User: A lone tryptophan sits among the helices, loop and strand of this site on antibiotic biosynthesis monooxygenase from Actinomycetes. The binder is a nanobody.

Target: MVPLIAIVELHIDVTKADDAKTAIREMLSETRSFDGCERVDVLVDQDDPGHLRLYEVWETKEHNAAYSQWRRGPGRSTSLGPLLTTTPASAKFAVDDSI

Starting design: EVQLQASGGGLVQAGGSLRLSCAASGRTSDLLMTAWFRQAPGKEREFVTAIKWIRGSTSYTDSVKGRFTISRDNAKNTVYLEMNSLKPEDTAVYYCATVLLGGSGRPKDENSYDYWGQGTQVTVSS

Predicted starting complex, target first:
């Protein structure tokens, strides 16, 4: 069993920050409750308050894949996109304990 | 500021059934996951099962799969553990524990749980 780390880049419109944070909070309550989701941290770029990064830890890559598929269908958020300045980007990593 | 009250333990013969309850009170709007742990005499406390509140995702240790069922009632902020086909090795004090939103979603990590209930004794006679 190999943990998966997902890093999601978000750029919010700072003029709509309260709405964006509310939408993100609601979205992440679903994410955190998904099977295999072990942790989600919301990181704020100290040089750019509109740049957020989600640090997600998943039990396996299959758990994250099932979640991602759900977000492309029944779990699609329509409220967050208008509050962002760019399309979200996601990158996937495994932990290398040998270093 | 979350209080957990576990109840429903007792003495039962092998093959019997019991139903445990874990009722949460206080700040219950932010619950992420509630779990049951158990501790038998002379043994370390071990994970039994957990349920996540919003989506109902469940996790079970291998030795109880197919015999135990965890469920929740969101309106009552209560988690239930239905224990069937009980064996003497299920004898233990059972504790419920809860983690809040923003905390760990790793069910087996007992050190990550924010609030613990008092235990309820389950004794399975042979």
């Amino acid at each position: 069993m190999v943990p998966l780390i997902a890093i999601v880049e978000l750029h919010i419109d700072v003029t709509k920050a309260d709405d964006a944070k509310t939408a993100i909070r609601e979205m992440l309550s679903e994410t955190r409750s998904f099977d295999g989701c072990e942790r989600v941290d919301v990181l704020v770029d100290q040089d750019d308050p509109g740049h957020l990064r989600l640090y997600e830890v998943w039990e396996t890559k299959e758990h994250n894949a099932a979640y991602s598929q759900w977000r492309r269908g029944p779990g699609r958020s329509t409220s967050l996109g208008p509050l962002l300045t760019t399309t979200p980007a996601s990158a996937k990593f495994a932990v290398d304990d040998s270093i | 500021e979350v209080q957990l009250q576990a109840s429903g333990g007792g003495l039962v013969q092998a093959g019997g059934s019991l139903r445990l309850s874990c009722a949460a009170s206080g700040r219950t709007s932010d619950l992420l996951m509630t779990a049951w742990f158990r501790q038998a005499p002379g043994k370390e406390r071990e994970f039994v099962t957990a349920i996540k509140w919003i989506r109902g995702s469940t996790s079970y240790t291998d030795s109880v799969k197919g015999r135990f069922t965890i469920s929740r009632d969101n309106a009552k902020n209560t988690v239930y553990l239905e224990m069937n086909s009980l064996k003497p090795e299920d004898t233990a004090v059972y504790y419920c524990a809860t983690v809040l939103l923003g905390g760990s979603g790793r069910p087996k990590d007992e050190n990550s749980y924010d609030y613990w209930g008092q235990g309820t004794q389950v004794t399975v006679s042979s």

How do they meet?

Model: All structures and outcomes here are computed predictions, and none comes from an assay. Numbering runs sequentially along each chain, without an antibody scheme. The binder's CDR1 and CDR2 loops gather around target Ser33, with CDR2 reaching that tryptophan, Trp70, while CDR3 meets target Glu38. Each design is compared with the parent, the best one so far.

User: What's the likely effect of R106F?

Model: Likely a large loss in binding. In the parent, CDR3's Arg106 rests against target Glu38 and forms a salt bridge with it. Phenylalanine leaves no reliable binding arrangement, plausibly because a neutral ring cannot complement that acid.

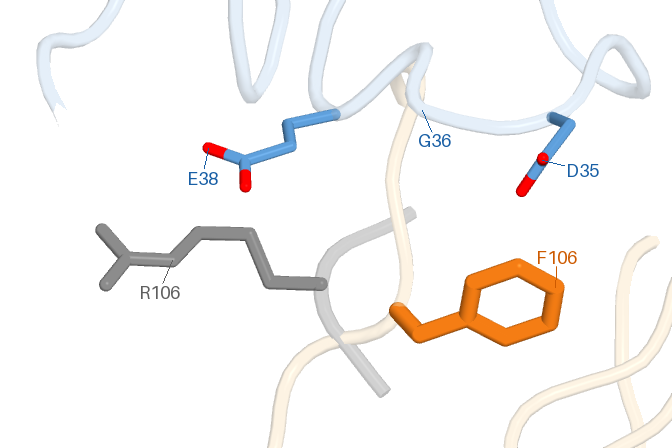
R106F laid onto the parent's pose near target Asp35, Gly36 and Glu38, with the old side chain gray, the new one orange and target residues blue. These views use one predicted model apiece and draw its polar contacts as dashes; some don't hold up in repeat predictions, and the text doesn't count them.

User: If the binder carried R55F, would its binding get stronger?

Model: Yes, it is predicted to, and this becomes the parent. CDR2's Arg55 lies against target Ser33, Phe34 and Trp70; Phe55 keeps those neighbours and adds Glu30. The backbone hydrogen bonds from binder positions 54 and 55 to target Ser33 disappear, as does binder Ser57's bond to target Asp35. Fitting a ring beside the target's aromatics apparently outweighs those losses.

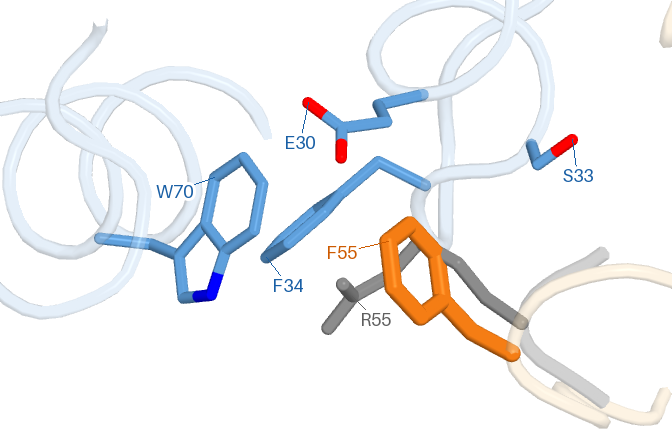
R55F with target Glu30, Ser33, Phe34 and Trp70.

User: Does I54S reduce how well the binder holds on?

Model: Yes, the predicted hold is greatly reduced. CDR2's Ile54 covers Ser29 and Ser33 on the target helix, and with serine the binder cannot be placed confidently. A small polar side chain probably supplies too little packing.

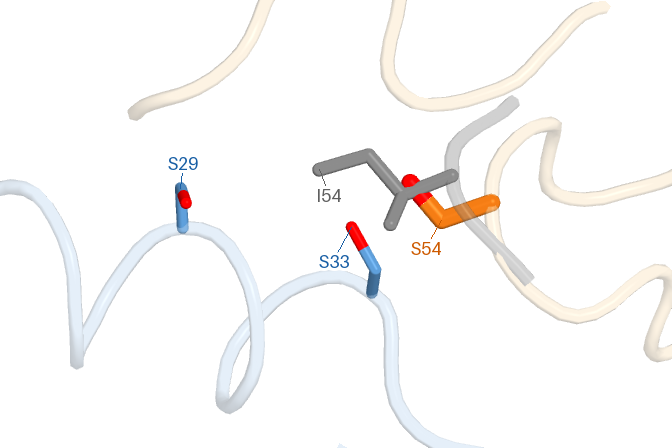
I54S with target Ser29 and Ser33.

User: What's the likely effect of R106E?

Model: Likely a large loss. The salt bridge from binder Arg106 to target Glu38 is no longer possible, and no dependable complex emerges. The two acids presumably repel each other.

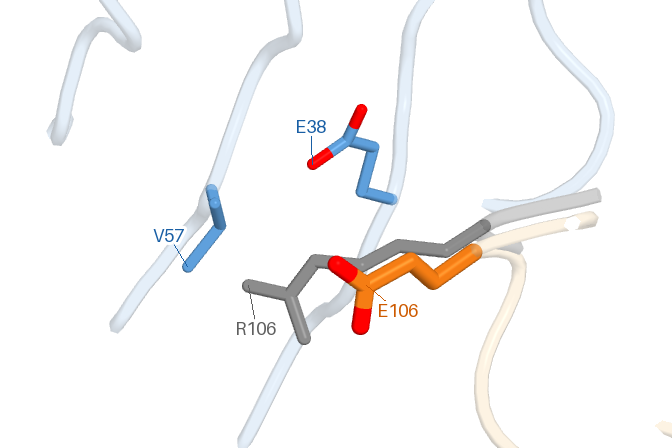
R106E with target Glu38 and Val57.

User: Would S57K make binding stronger?

Model: No, it is expected to weaken instead. CDR2's Ser57 touches Asp35 in the target loop, and so does lysine, without forming a salt bridge despite the opposite charges. The contacts don't explain the decline.

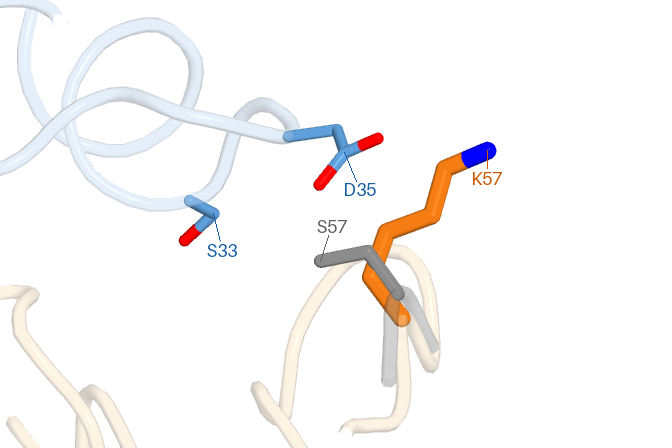
S57K with target Ser33 and Asp35.

User: Does G105Y loosen the hold?

Model: Yes, the modelled hold is far weaker. CDR3's Gly105 makes a backbone-to-backbone hydrogen bond with Glu38 on the target strand. Tyrosine gives no trustworthy placement, perhaps because such a close approach needs glycine's small size or flexibility.

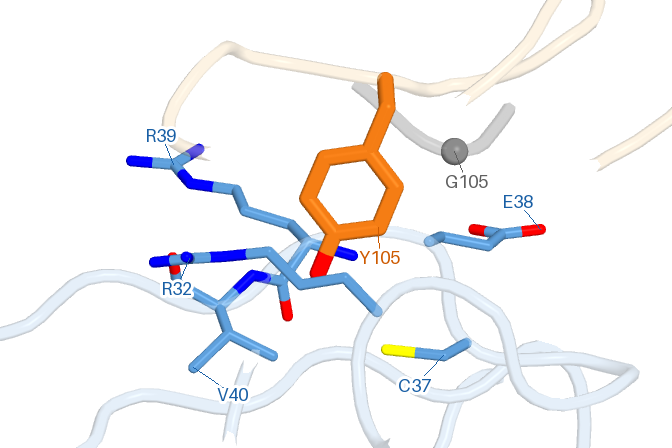
G105Y with target Arg32, Cys37, Glu38, Arg39 and Val40.

User: What is L32F likely to do?

Model: It likely costs a great deal of binding. CDR1's Leu32 sits against target Arg32 and Ser33, whereas phenylalanine leaves the binder's position uncertain. Both are hydrophobic, so the ring's size or shape may be the problem.

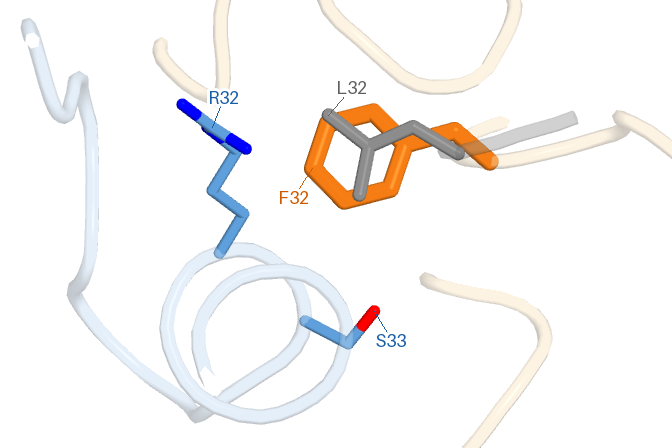
L32F with target Arg32 and Ser33.

User: If the binder carried L101D, would it bind more strongly?

Model: Yes, predicted binding strengthens, and L101D joins R55F in the parent. CDR3's Leu101 only leans on target Ser29. Aspartate keeps that contact and adds a salt bridge to target Arg32, the probable source of the gain. Binder Ile54 also recovers its backbone hydrogen bond to target Ser33.

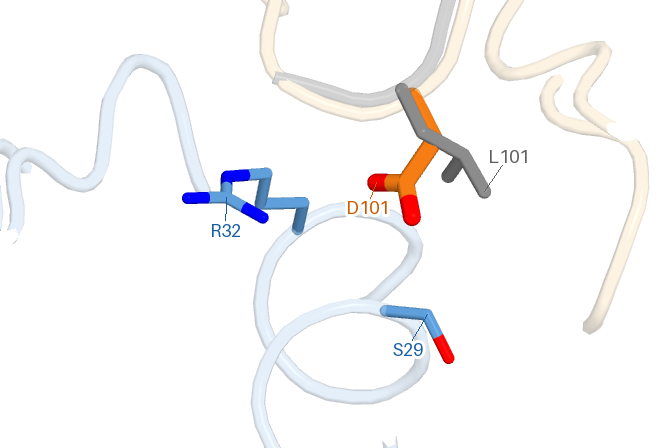
L101D with target Ser29 and Arg32.

User: Do F55Y and D101N together reduce the hold?

Model: Yes, the computed hold drops sharply. Binder Tyr55 still meets target Glu30, Ser33 and Phe34 but loses Trp70. Binder Asn101 stays on target Ser29, but offers Arg32 a hydrogen bond in place of the salt bridge. The backbone bond from binder Ile54 goes too. Either mutation, or both, could be responsible.

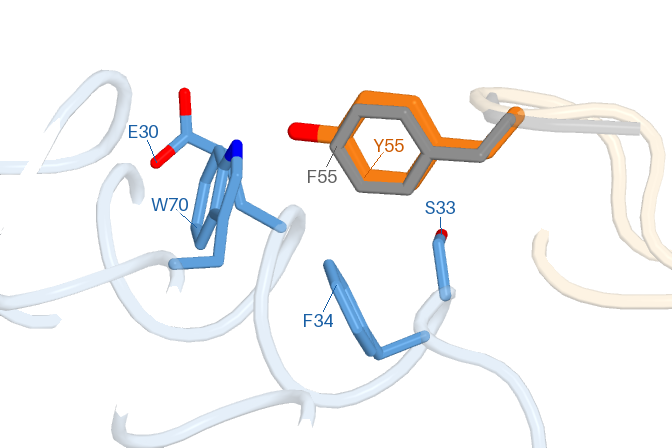
F55Y with target Glu30, Ser33, Phe34 and Trp70.

User: What's the likely effect of S29A with G102K?

Model: Likely a gain, and both pass into the parent. The binder's own position 29, in CDR1, has no lasting target contact as serine or alanine. In CDR3, Gly102 only grazes target Arg32, while Lys102 packs against it, though close to the similarly charged target Arg25. Added packing may outweigh that repulsion, but neither mutation is tested alone.

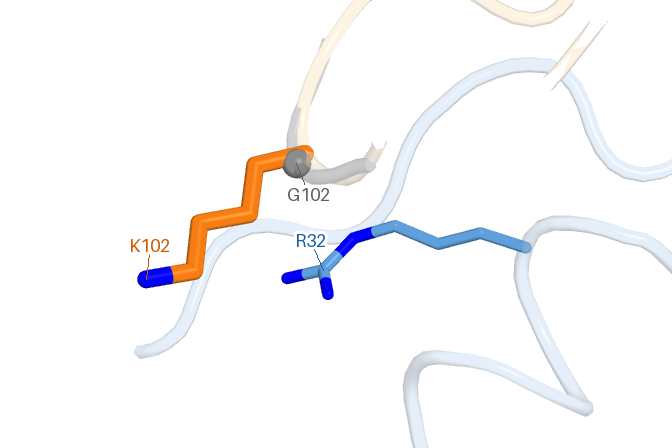
G102K with target Arg32.

User: Would D101L strengthen binding in this parent?

Model: No, it is predicted to weaken. Leucine still touches target Ser29 but gives up the salt bridge to Arg32. Binder Ile54 loses its backbone bond, and binder Lys102 no longer sits by target Arg32 and Arg25. This suggests that the aspartate also steadies other contacts.

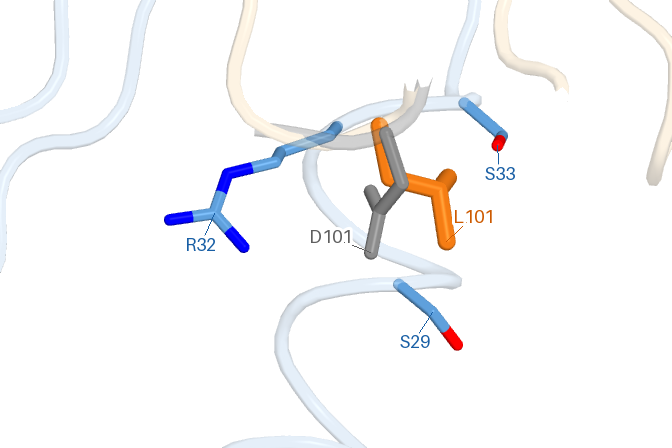
D101L with target Ser29, Arg32 and Ser33.

User: Does K52Y reduce the binder's grip?

Model: Yes, the predicted grip is much reduced. CDR2's Lys52 hydrogen-bonds to the backbone of target Arg32, Phe34 and Cys37 and lies against Ser33. With tyrosine, no convincing complex appears. Lysine's ammonium group can donate to several carbonyls at once, which a bulky phenol probably cannot mimic here.

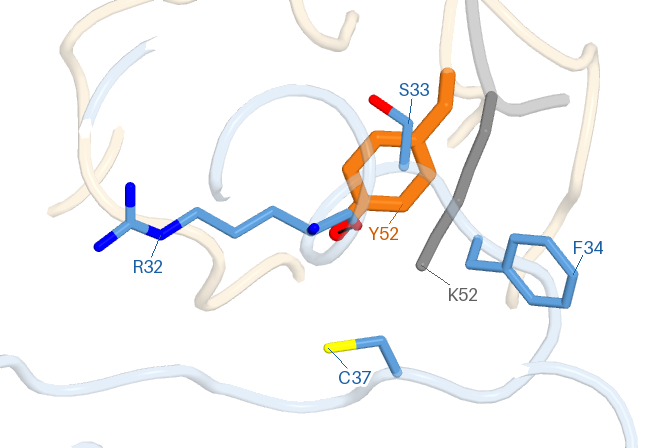
K52Y with target Arg32, Ser33, Phe34 and Cys37.

User: What are L32P and F55L likely to do together?

Model: They likely cause a large loss. In the parent, Leu32 contacts target Arg32 and Ser33, and Phe55 reaches the target's aromatic patch; this design has no reliable placement. Proline may distort CDR1, and leucine may fill the patch less well, but their effects cannot be separated.

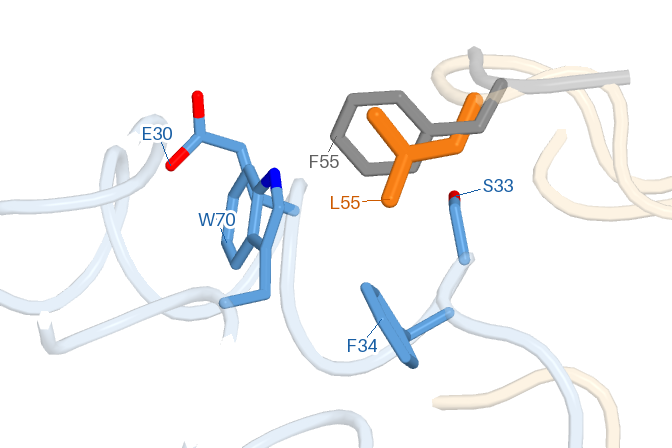
F55L with target Glu30, Ser33, Phe34 and Trp70.

User: With W53Y, would binding get stronger?

Model: No, modelled binding weakens instead. Either ring at this CDR2 position only brushes target Ser33, so its direct contacts explain little. Binder Asp101 loses touch with target Ser29, hinting that Trp53 helps support the binder's loops.

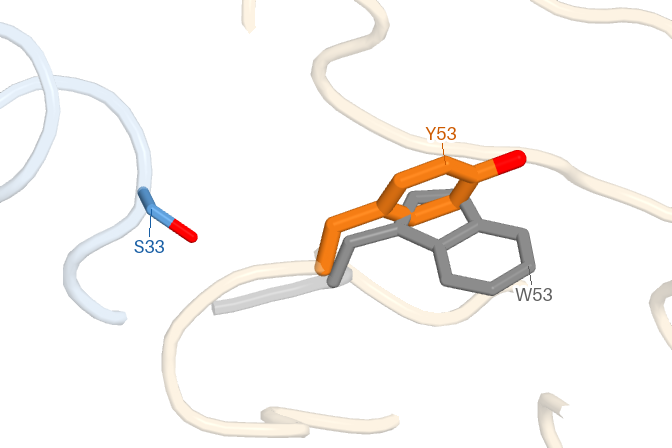
W53Y with target Ser33.

User: Do S57R and G103Y together weaken the hold?

Model: Yes, the expected hold is far weaker. In the parent, Ser57 rests on target Asp35 and CDR3's Gly103 skims target Glu38. With both enlarged, the binding arrangement becomes uncertain. Crowding is plausible, though neither mutation can be singled out.

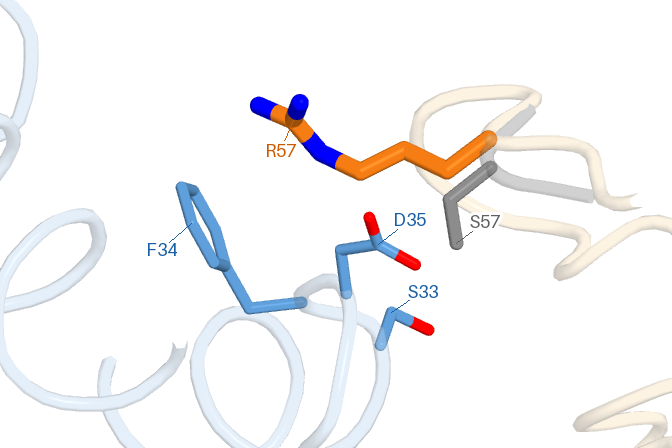
S57R with target Ser33, Phe34 and Asp35.

User: What's the likely effect of R106K?

Model: Likely no real change, so the parent keeps Arg106. Lysine still lies against target Glu38, though without arginine's salt bridge. Given how poorly phenylalanine and glutamate fare, a long, positive side chain seems to matter more than that particular bridge.

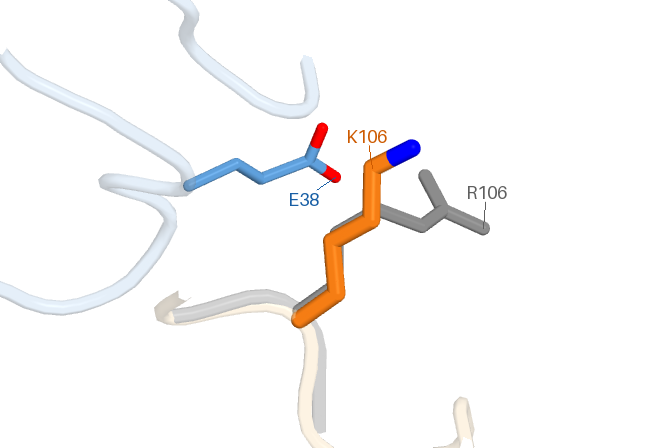
R106K with target Glu38.

User: Which design comes out best overall?

Model: The one carrying S29A, R55F, L101D and G102K. It is predicted to bind far better than the starting design, and its interface is modelled with confidence.

Final design: EVQLQASGGGLVQAGGSLRLSCAASGRTADLLMTAWFRQAPGKEREFVTAIKWIFGSTSYTDSVKGRFTISRDNAKNTVYLEMNSLKPEDTAVYYCATVLDKGSGRPKDENSYDYWGQGTQVTVSS

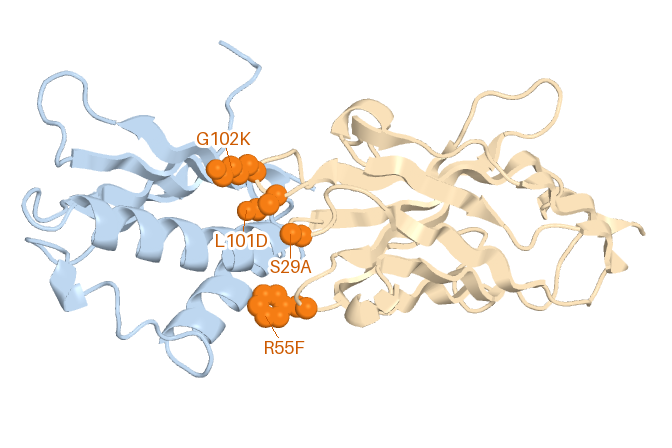
The whole final complex, with the target pale blue, the binder pale orange and side chains that differ from the start as orange spheres.

User: What does this target want from a binder?

Model: The predictions favor hydrophobic packing around target Ser33: binder Leu32 and Ile54 against the helix, and Phe55 beside target Phe34 and Trp70. They also favor well-placed polar partners, with binder Lys52 bonding to the target backbone, Asp101 pairing with target Arg32, and arginine or lysine at binder position 106 facing target Glu38. Glycine suits binder position 105, where the two backbones meet. Binder Trp53 and Ser57 are worth keeping, while Lys102 has support only in combination with Ala29.

They disfavor aromatic replacements at binder positions 32, 52, 105 and 106, a small polar residue at 54, and an acid at 106. A nearby opposite charge is not enough by itself either: beside target Asp35, they favor the binder's small serine over lysine.